User: The target is human RecQ-mediated genome instability protein 2.

Target sequence: AAAADSFSGGPAGVRLPRSPPLKVLAEQLRRDAEGGPGAWRLSRAAAGRGPLDLAAVWMQGRVVMADRGEARLRDPSGDFSVRGLERVPRGRPCLVPGKYVMVMGVVQACSPEPCLQAVKMTDLSDNPIHESMWELEVEDLHRNIP

Starting antibody Fv, numbered sequentially along each chain: VH: QVQLQESGPGLVKPSETLSLTCTVSGFDISKENWHWVRQAPGKGLEWLGVIYSSGSTDYNTPFTSRLTISVDTSKNQFSLKLSSVTAADTAVYYCARSKTSYLDHWGQGTLVTVSS VL: EIVLTQSPDFQSVTPKEKVTITCRASQSLNGALHWYQQKPDQSPKLLIKHASRLESGIPSRFSGSGSGTDFTLTINSLEAEDAATYYCQQSQLFIFTFGQGTKLEIK

The two are predicted to dock like this:
Amino acid sequence: AAAADSFSGGPAGVRLPRSPPLKVLAEQLRRDAEGGPGAWRLSRAAAGRGPLDLAAVWMQGRVVMADRGEARLRDPSGDFSVRGLERVPRGRPCLVPGKYVMVMGVVQACSPEPCLQAVKMTDLSDNPIHESMWELEVEDLHRNIP
Amino acid sequence: QVQLQESGPGLVKPSETLSLTCTVSGFDISKENWHWVRQAPGKGLEWLGVIYSSGSTDYNTPFTSRLTISVDTSKNQFSLKLSSVTAADTAVYYCARSKTSYLDHWGQGTLVTVSS
Amino acid sequence: EIVLTQSPDFQSVTPKEKVTITCRASQSLNGALHWYQQKPDQSPKLLIKHASRLESGIPSRFSGSGSGTDFTLTINSLEAEDAATYYCQQSQLFIFTFGQGTKLEIK
């Protein structure tokens, strides 16, 4: 995950974020995101905390469906879509239903289904521990952000 | 406060369709993931399936051909249909909620008996 | 399919004793294992999530541990209201499964 934060050669027309991408689950975007393109924020008002800037995110999921440069992925909290995969660096044969992947992307939409414009995708299928740990990784991150 | 209440006929004839509804109060049903779990008398819990907030479903393998879970957002309800029932389908049926990977809210359960 | 096997099936216990219940998975789960309590004539209630994280409102005498294929629920100093059946549940795959249950009764 850390190596993706240094990636500077994103797809054409996609601006890379200046702050580190947040790890999120689909339900957080669906439930707690506010604002719009270029200004998305993750609300934490129910917890009495200020919002987080939500420019780019890390998400993980199992590929449910894929067609050309788009895919629908599923994490423990539900589905999200990813677009622009044709512009992600070649040599990533992981866009196959059943594969487990990590995506860094720019938030395009949050409801009714979250959607990302992809910047990077990594195949995590070789070690099933990634899938079982992702929810905890997201939870741990958000507990530690002031 | 979130509350879940199962409703439906307590008696169903063999070969017919078992149909149950879970009414959710205090929460917007379109924002969460909704499950059905059953428990045969004197037996353990058996997960049947989930409907995600997206409308997609996952069903436990033995039930893929017989089970349908659906949502009616206008009534804040989700439902279960289990076709071609037999005596083996006699159980207490629970509805439950998840945000992620565990079931943190449960209904009170309703007994459905499959008998002639 | 991931099969969860609990031990024991049944245990008669004395108040204030330490009670240990195990759950063994047919394949590695890491933190994708959760515990529930079901008291007689009641719905199940979540106790522990992700193997070891106590759910809000659950007494601190309950704890969970384990990783991989072997998981343990411990009740330190059992109370009478803990008489119930306990279930483990895995969430590693999209298809959830439950263990067969462990019933605790007070002597």

Expert: Every structure and outcome here is a computed prediction, with no experiment to confirm it.

User: The first trial is light-chain N30I/R53T/F94Y. N30 touches target I129 and M133 and hydrogen-bonds to S132, R53 forms salt bridges with target E139 and D140, and F94 rests against target R62 and R74. Is binding impaired?

Expert: Yes, predicted binding is severely impaired, so the starting design stays the baseline. The variant has no reliable placement from which to read contacts. Lost charge pairing may contribute, but the replacements cannot be judged separately.

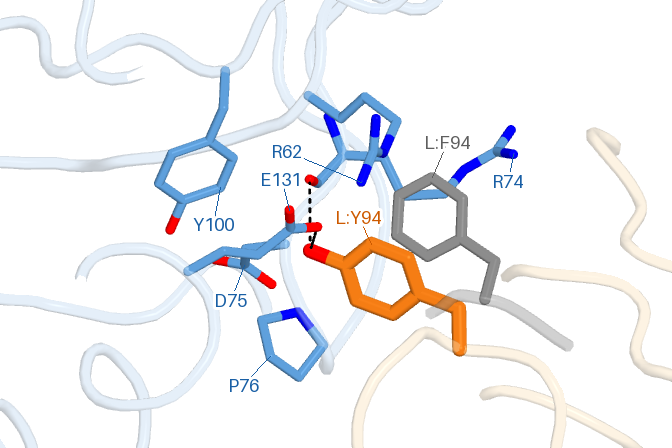
Light-chain F94Y, with the old side chain gray, the new one orange, and target residues including R62, R74 and E131 blue. Dashes in these pictures mark polar contacts in a single prediction; the discussion ignores those that don't recur across predictions.

User: Say we make heavy-chain N33G with light-chain A32S/F94A. N33 hydrogen-bonds to the target's S77 backbone, A32 has no steady partner, and F94 lies against target R62 and R74. Gain, loss, or no real change?

Expert: A large predicted loss, with no dependable binding arrangement. Glycine and alanine cut away contacting side chains, which plausibly removes both polar and aromatic support.

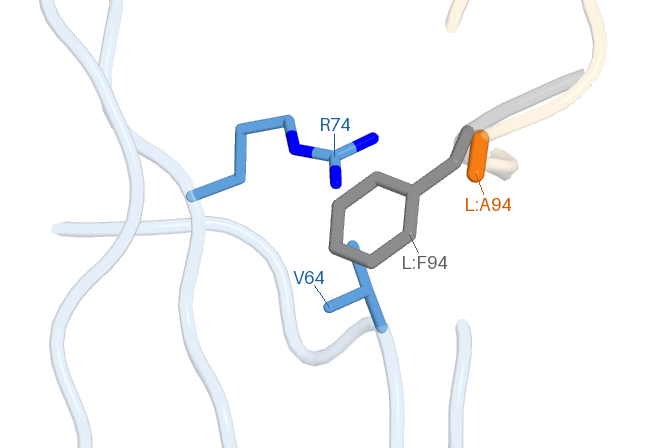
Light-chain F94A with target V64 and R74, the old binder superimposed on the new pose.

User: In light-chain L29T/H50Y/L93W, the old L29 grazes target S132 and L93 grazes target R62, while H50 hydrogen-bonds to target E135 and packs against it and L136. Tell me if this compromises binding.

Expert: It doesn't; it strengthens predicted binding and becomes the baseline. Light-chain Y50 keeps the histidine's contacts and also reaches target E139. Light-chain T29 has no steady contact, and W93 only brushes target R62 and E131. Heavy-chain CDR3 gains backbone hydrogen bonds to target E27, R31 and E135, though some other heavy-chain contacts lapse. Tyrosine's wider coverage of the acidic helix is a plausible cause, but it is not isolated.

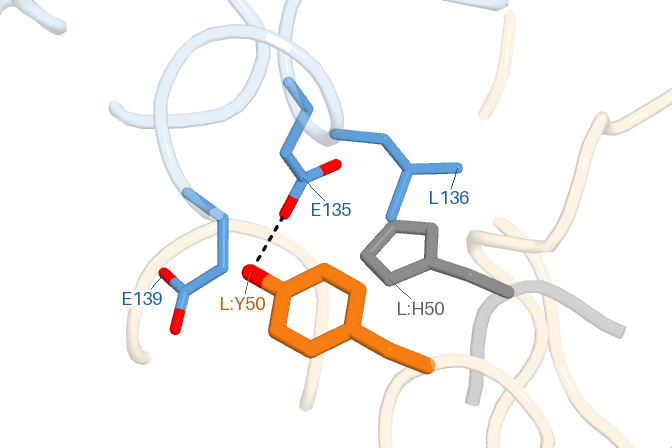
Light-chain H50Y with target E135, L136 and E139.

User: Heavy-chain T100 hydrogen-bonds to target E135 and, through its backbone, E27. Light-chain R53 pairs with target E139, and light-chain Q92 skims target S132. Categorise heavy-chain T100Y with light-chain R53Y/Q92T: affinity-enhancing, reducing, or neutral.

Expert: Strongly affinity-reducing in the prediction, and the new contacts are uncertain. Tyrosine may be too bulky for the threonine's place, and it cannot supply the arginine's charge.

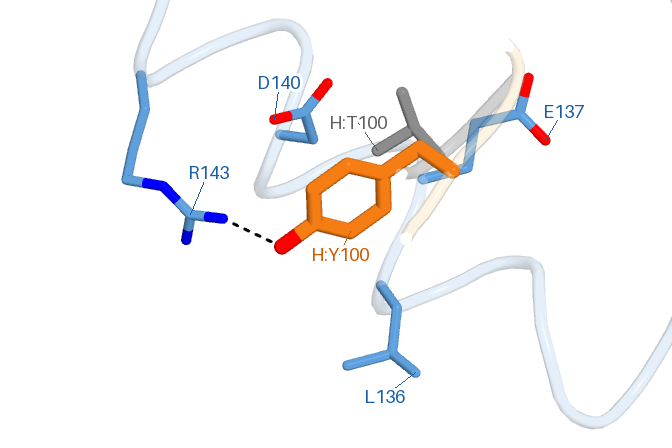
Heavy-chain T100Y with target L136, E137, D140 and R143, the old binder overlaid on the new pose.

User: Heavy-chain N33 bonds to the target's S77 backbone, while heavy-chain S53 lightly touches target R30 and P112. Is N33Y/S53D a favourable change?

Expert: No, it is predicted to be highly unfavourable, and the antibody finds no convincing position. A large ring may not fit where asparagine meets the target's loop, although the added negative charge could also matter.

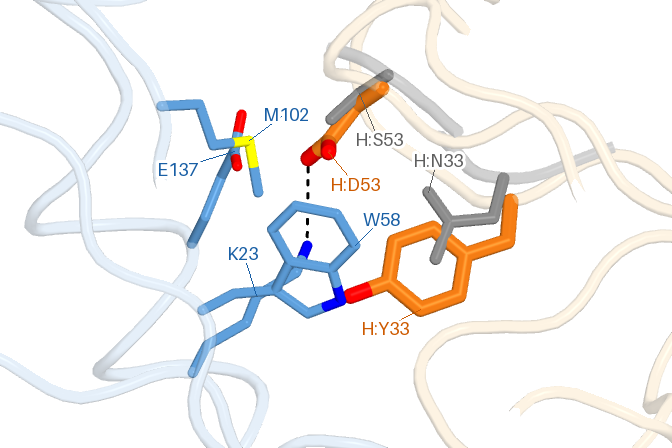
Heavy-chain N33Y/S53D with target K23, W58, M102 and E137, the old binder overlaid on the new pose.

User: Heavy-chain Y52 lies against target R74 and G78. Would Y52D bind better or worse than the baseline?

Expert: Far worse, as modelled, with no trustworthy pose. This replacement stands alone, so the position matters. Aspartate probably lacks the reach to cover that surface, and may be repelled by nearby target D79.

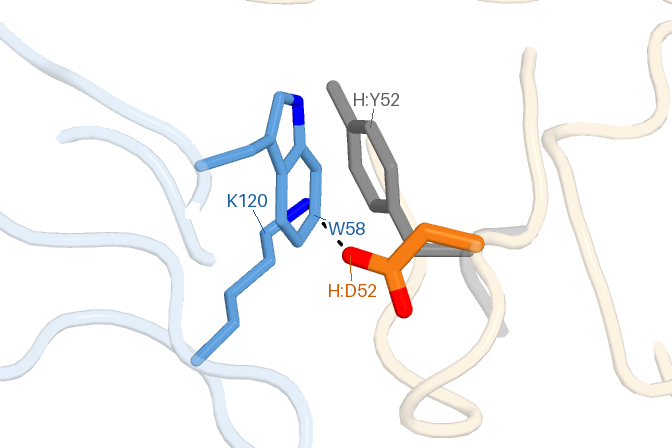
Heavy-chain Y52D with target W58 and K120, the old binder overlaid on the new pose.

User: Heavy-chain Y52R replaces that same tyrosine, together with light-chain A32I, where alanine only grazes target E135 and L136. Is binding impaired?

Expert: Not at all; predicted binding is enhanced, and both replacements enter the baseline. Light-chain I32 packs against target E135 and L136, plausibly filling space that alanine leaves open. Heavy-chain R52 still lies along target R74 despite their like charges, and heavy-chain K99 gains a salt bridge to target E27. The arginine could be helpful or merely tolerated.

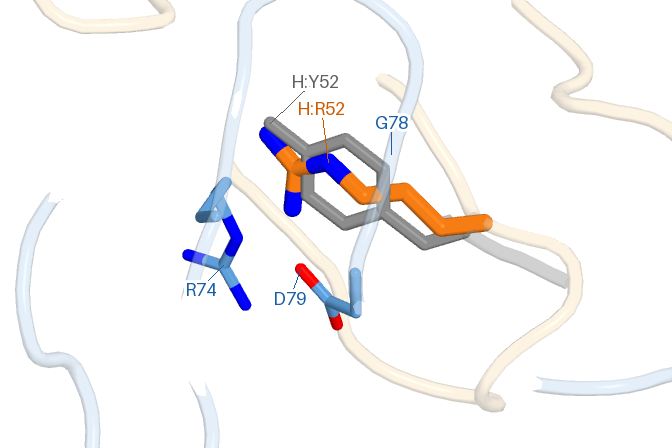
Heavy-chain Y52R with target R74, G78 and D79.

User: Heavy-chain K99 pairs with target E27 but also sits near the target's positive R31. Say we introduce K99A. Gain, loss, or no real change?

Expert: A predicted loss. Alanine scarcely reaches either residue, and heavy-chain T100 stops packing against target E27. New heavy-chain contacts form with target R30 and R31, but the attraction to E27 apparently outweighs those and any relief from repulsion.

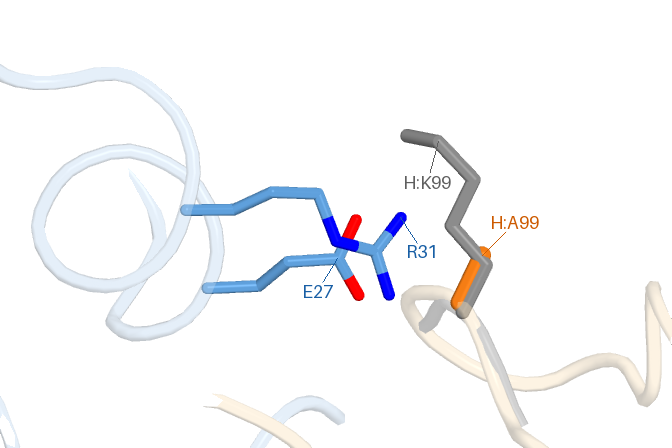
Heavy-chain K99A with target E27 and R31.

User: Heavy-chain S54 hydrogen-bonds to target D79, light-chain I32 covers target E135 and L136, and light-chain Q92 brushes target S132. Tell me if heavy-chain S54Q with light-chain I32Y/Q92K compromises binding.

Expert: Yes, computed binding is badly compromised. Tyrosine might crowd the helix where isoleucine fits, but without a credible pose the contacts cannot settle the cause.

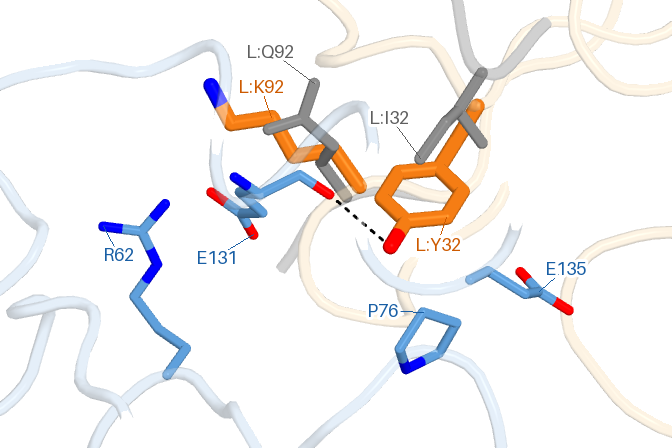
Light-chain I32Y/Q92K with target R62, P76, E131 and E135, the old binder overlaid on the new pose.

User: Heavy-chain T100 and S101 hydrogen-bond to target E135, and light-chain F94 contacts target R62, R74 and D75. Categorise heavy-chain T100N/S101K with light-chain F94D: enhancing, reducing, or neutral.

Expert: Sharply reducing for predicted affinity, with the interface left unresolved. The replacements remove the small hydroxyl side chains around target E135 and trade a packing ring for a charge near target D75. Either could be costly.

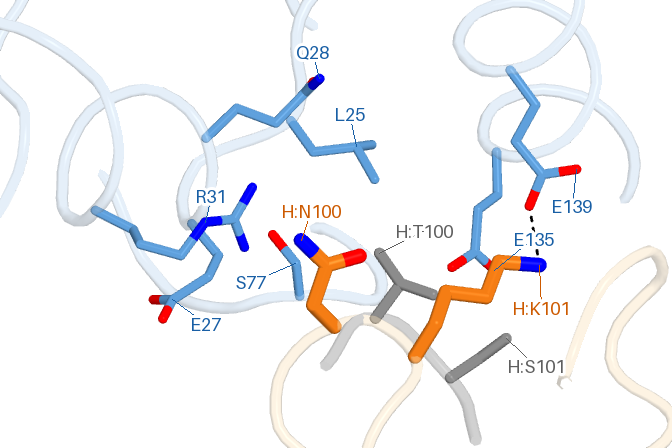
Heavy-chain T100N/S101K with target residues including E27, S77 and E135.

User: Take heavy-chain R52Y/T100P with light-chain F94Y. R52 lies along target R74, T100 touches target E27, S77 and E135, and F94 meets target R62, R74 and D75. Better or worse than the baseline?

Expert: Worse, by prediction. Heavy-chain Y52 touches target G78, and heavy-chain P100 nestles among target L25, E27, P76, S77 and E135 but cannot donate a hydrogen bond. Light-chain Y94 exchanges the old packing for a hydrogen bond to target E131. Salt bridges from heavy-chain E32 to target R31 and heavy-chain D58 to target R74 disappear, suggesting that added packing does not repay the lost polar contacts.

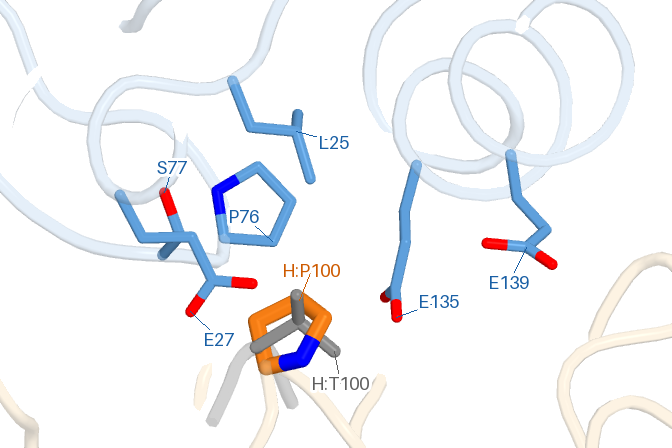
Heavy-chain T100P with target residues including L25, E27, P76, S77 and E135.

User: Light-chain W93 now rests against target R62 and E131. Is W93N favourable?

Expert: Yes, it is predicted to be favourable and joins the baseline. Asparagine hydrogen-bonds to target R62, and heavy-chain S53 gains a hydrogen bond to target R30. A compact polar partner seems to suit target R62 better than a bulky ring does.

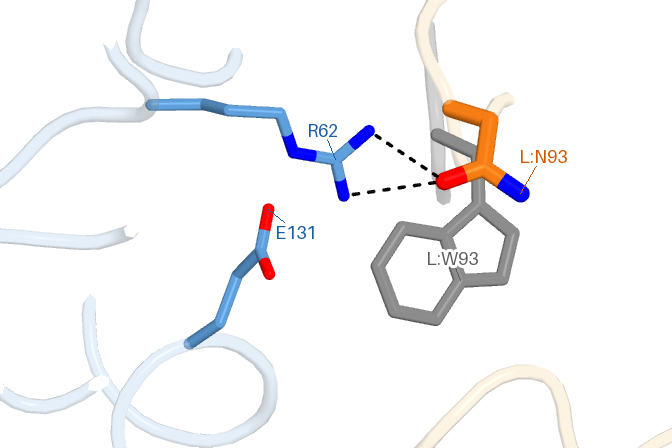
Light-chain W93N with target R62 and E131.

User: The backbone of heavy-chain S98 bonds to target R31, light-chain Y50 covers target E135, L136 and E139, and light-chain R53 pairs with target E139. Is binding impaired by heavy-chain S98Q with light-chain Y50H/R53T?

Expert: Yes, greatly impaired in the prediction, and no clear arrangement emerges. Reduced packing and charge pairing along the acidic helix may be responsible, though the glutamine could contribute.

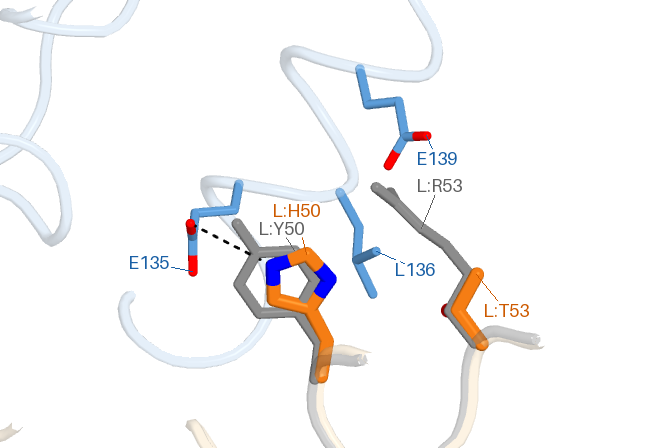
Light-chain Y50H/R53T with target E135, L136 and E139, the old binder overlaid on the new pose.

User: Heavy-chain S54 hydrogen-bonds to target D79 and packs against it and E113. Say we make S54K. Gain, loss, or no real change?

Expert: No real change is predicted, so the baseline keeps serine. Lysine gives up the hydrogen bond, lies against target P112 and E113, and approaches the target's positive R72. The gains and costs may roughly cancel.

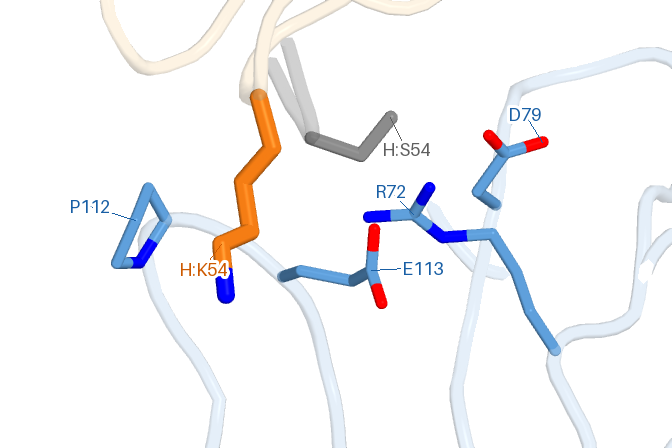
Heavy-chain S54K with target R72, D79, P112 and E113.

User: Would heavy-chain S54V, replacing that same serine beside target D79 and E113, bind better or worse?

Expert: Neither; modelled binding is about the same. Valine keeps the packing against both residues without the hydrogen bond, which suggests that bond is dispensable. The baseline is unchanged.

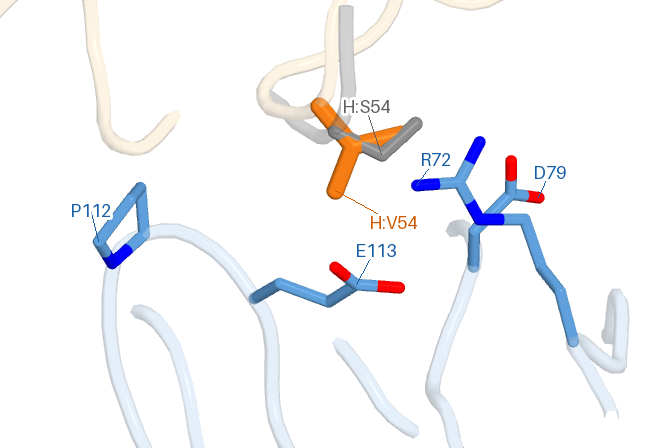
Heavy-chain S54V with target R72, D79, P112 and E113.

User: Which design is best overall?

Expert: The one carrying heavy-chain Y52R and light-chain L29T/A32I/H50Y/L93N. It has a confidently modelled interface and is predicted to bind far better than the start.

Its sequence: VH: QVQLQESGPGLVKPSETLSLTCTVSGFDISKENWHWVRQAPGKGLEWLGVIRSSGSTDYNTPFTSRLTISVDTSKNQFSLKLSSVTAADTAVYYCARSKTSYLDHWGQGTLVTVSS VL: EIVLTQSPDFQSVTPKEKVTITCRASQSTNGILHWYQQKPDQSPKLLIKYASRLESGIPSRFSGSGSGTDFTLTINSLEAEDAATYYCQQSQNFIFTFGQGTKLEIK

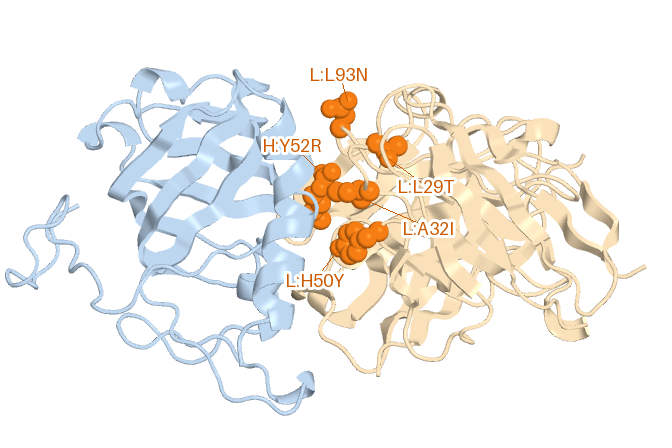
The whole final complex, with the target pale blue, the binder pale orange, and side chains that differ from the start as orange spheres.

User: What does this target want from a binder?

Expert: Along the target helix bearing E135, L136 and E139, the predictions favour a branched hydrophobic residue at light-chain 32, tyrosine at light-chain 50, a positive charge at light-chain 53, and small hydroxyl side chains at heavy-chain 100 and 101. They also favour heavy-chain N33 against the target's S77 backbone and light-chain F94 against target R62 and R74. All these preferences are inferred from combined replacements.

Single replacements give firmer evidence. Light-chain 93 does better with asparagine than tryptophan beside target R62. Heavy-chain 99 prefers lysine to alanine, although its salt bridge to target E27 is absent from the final model. Heavy-chain 52 fares poorly with aspartate and appears to need a long or aromatic side chain along target R74, whereas heavy-chain 54 accepts serine, lysine or valine.

The predictions argue against shortening heavy-chain 52 or 99 and, more tentatively, against replacing heavy-chain N33 or light-chain R53 or F94, or crowding target E135 with bulkier residues at heavy-chain 100 and 101.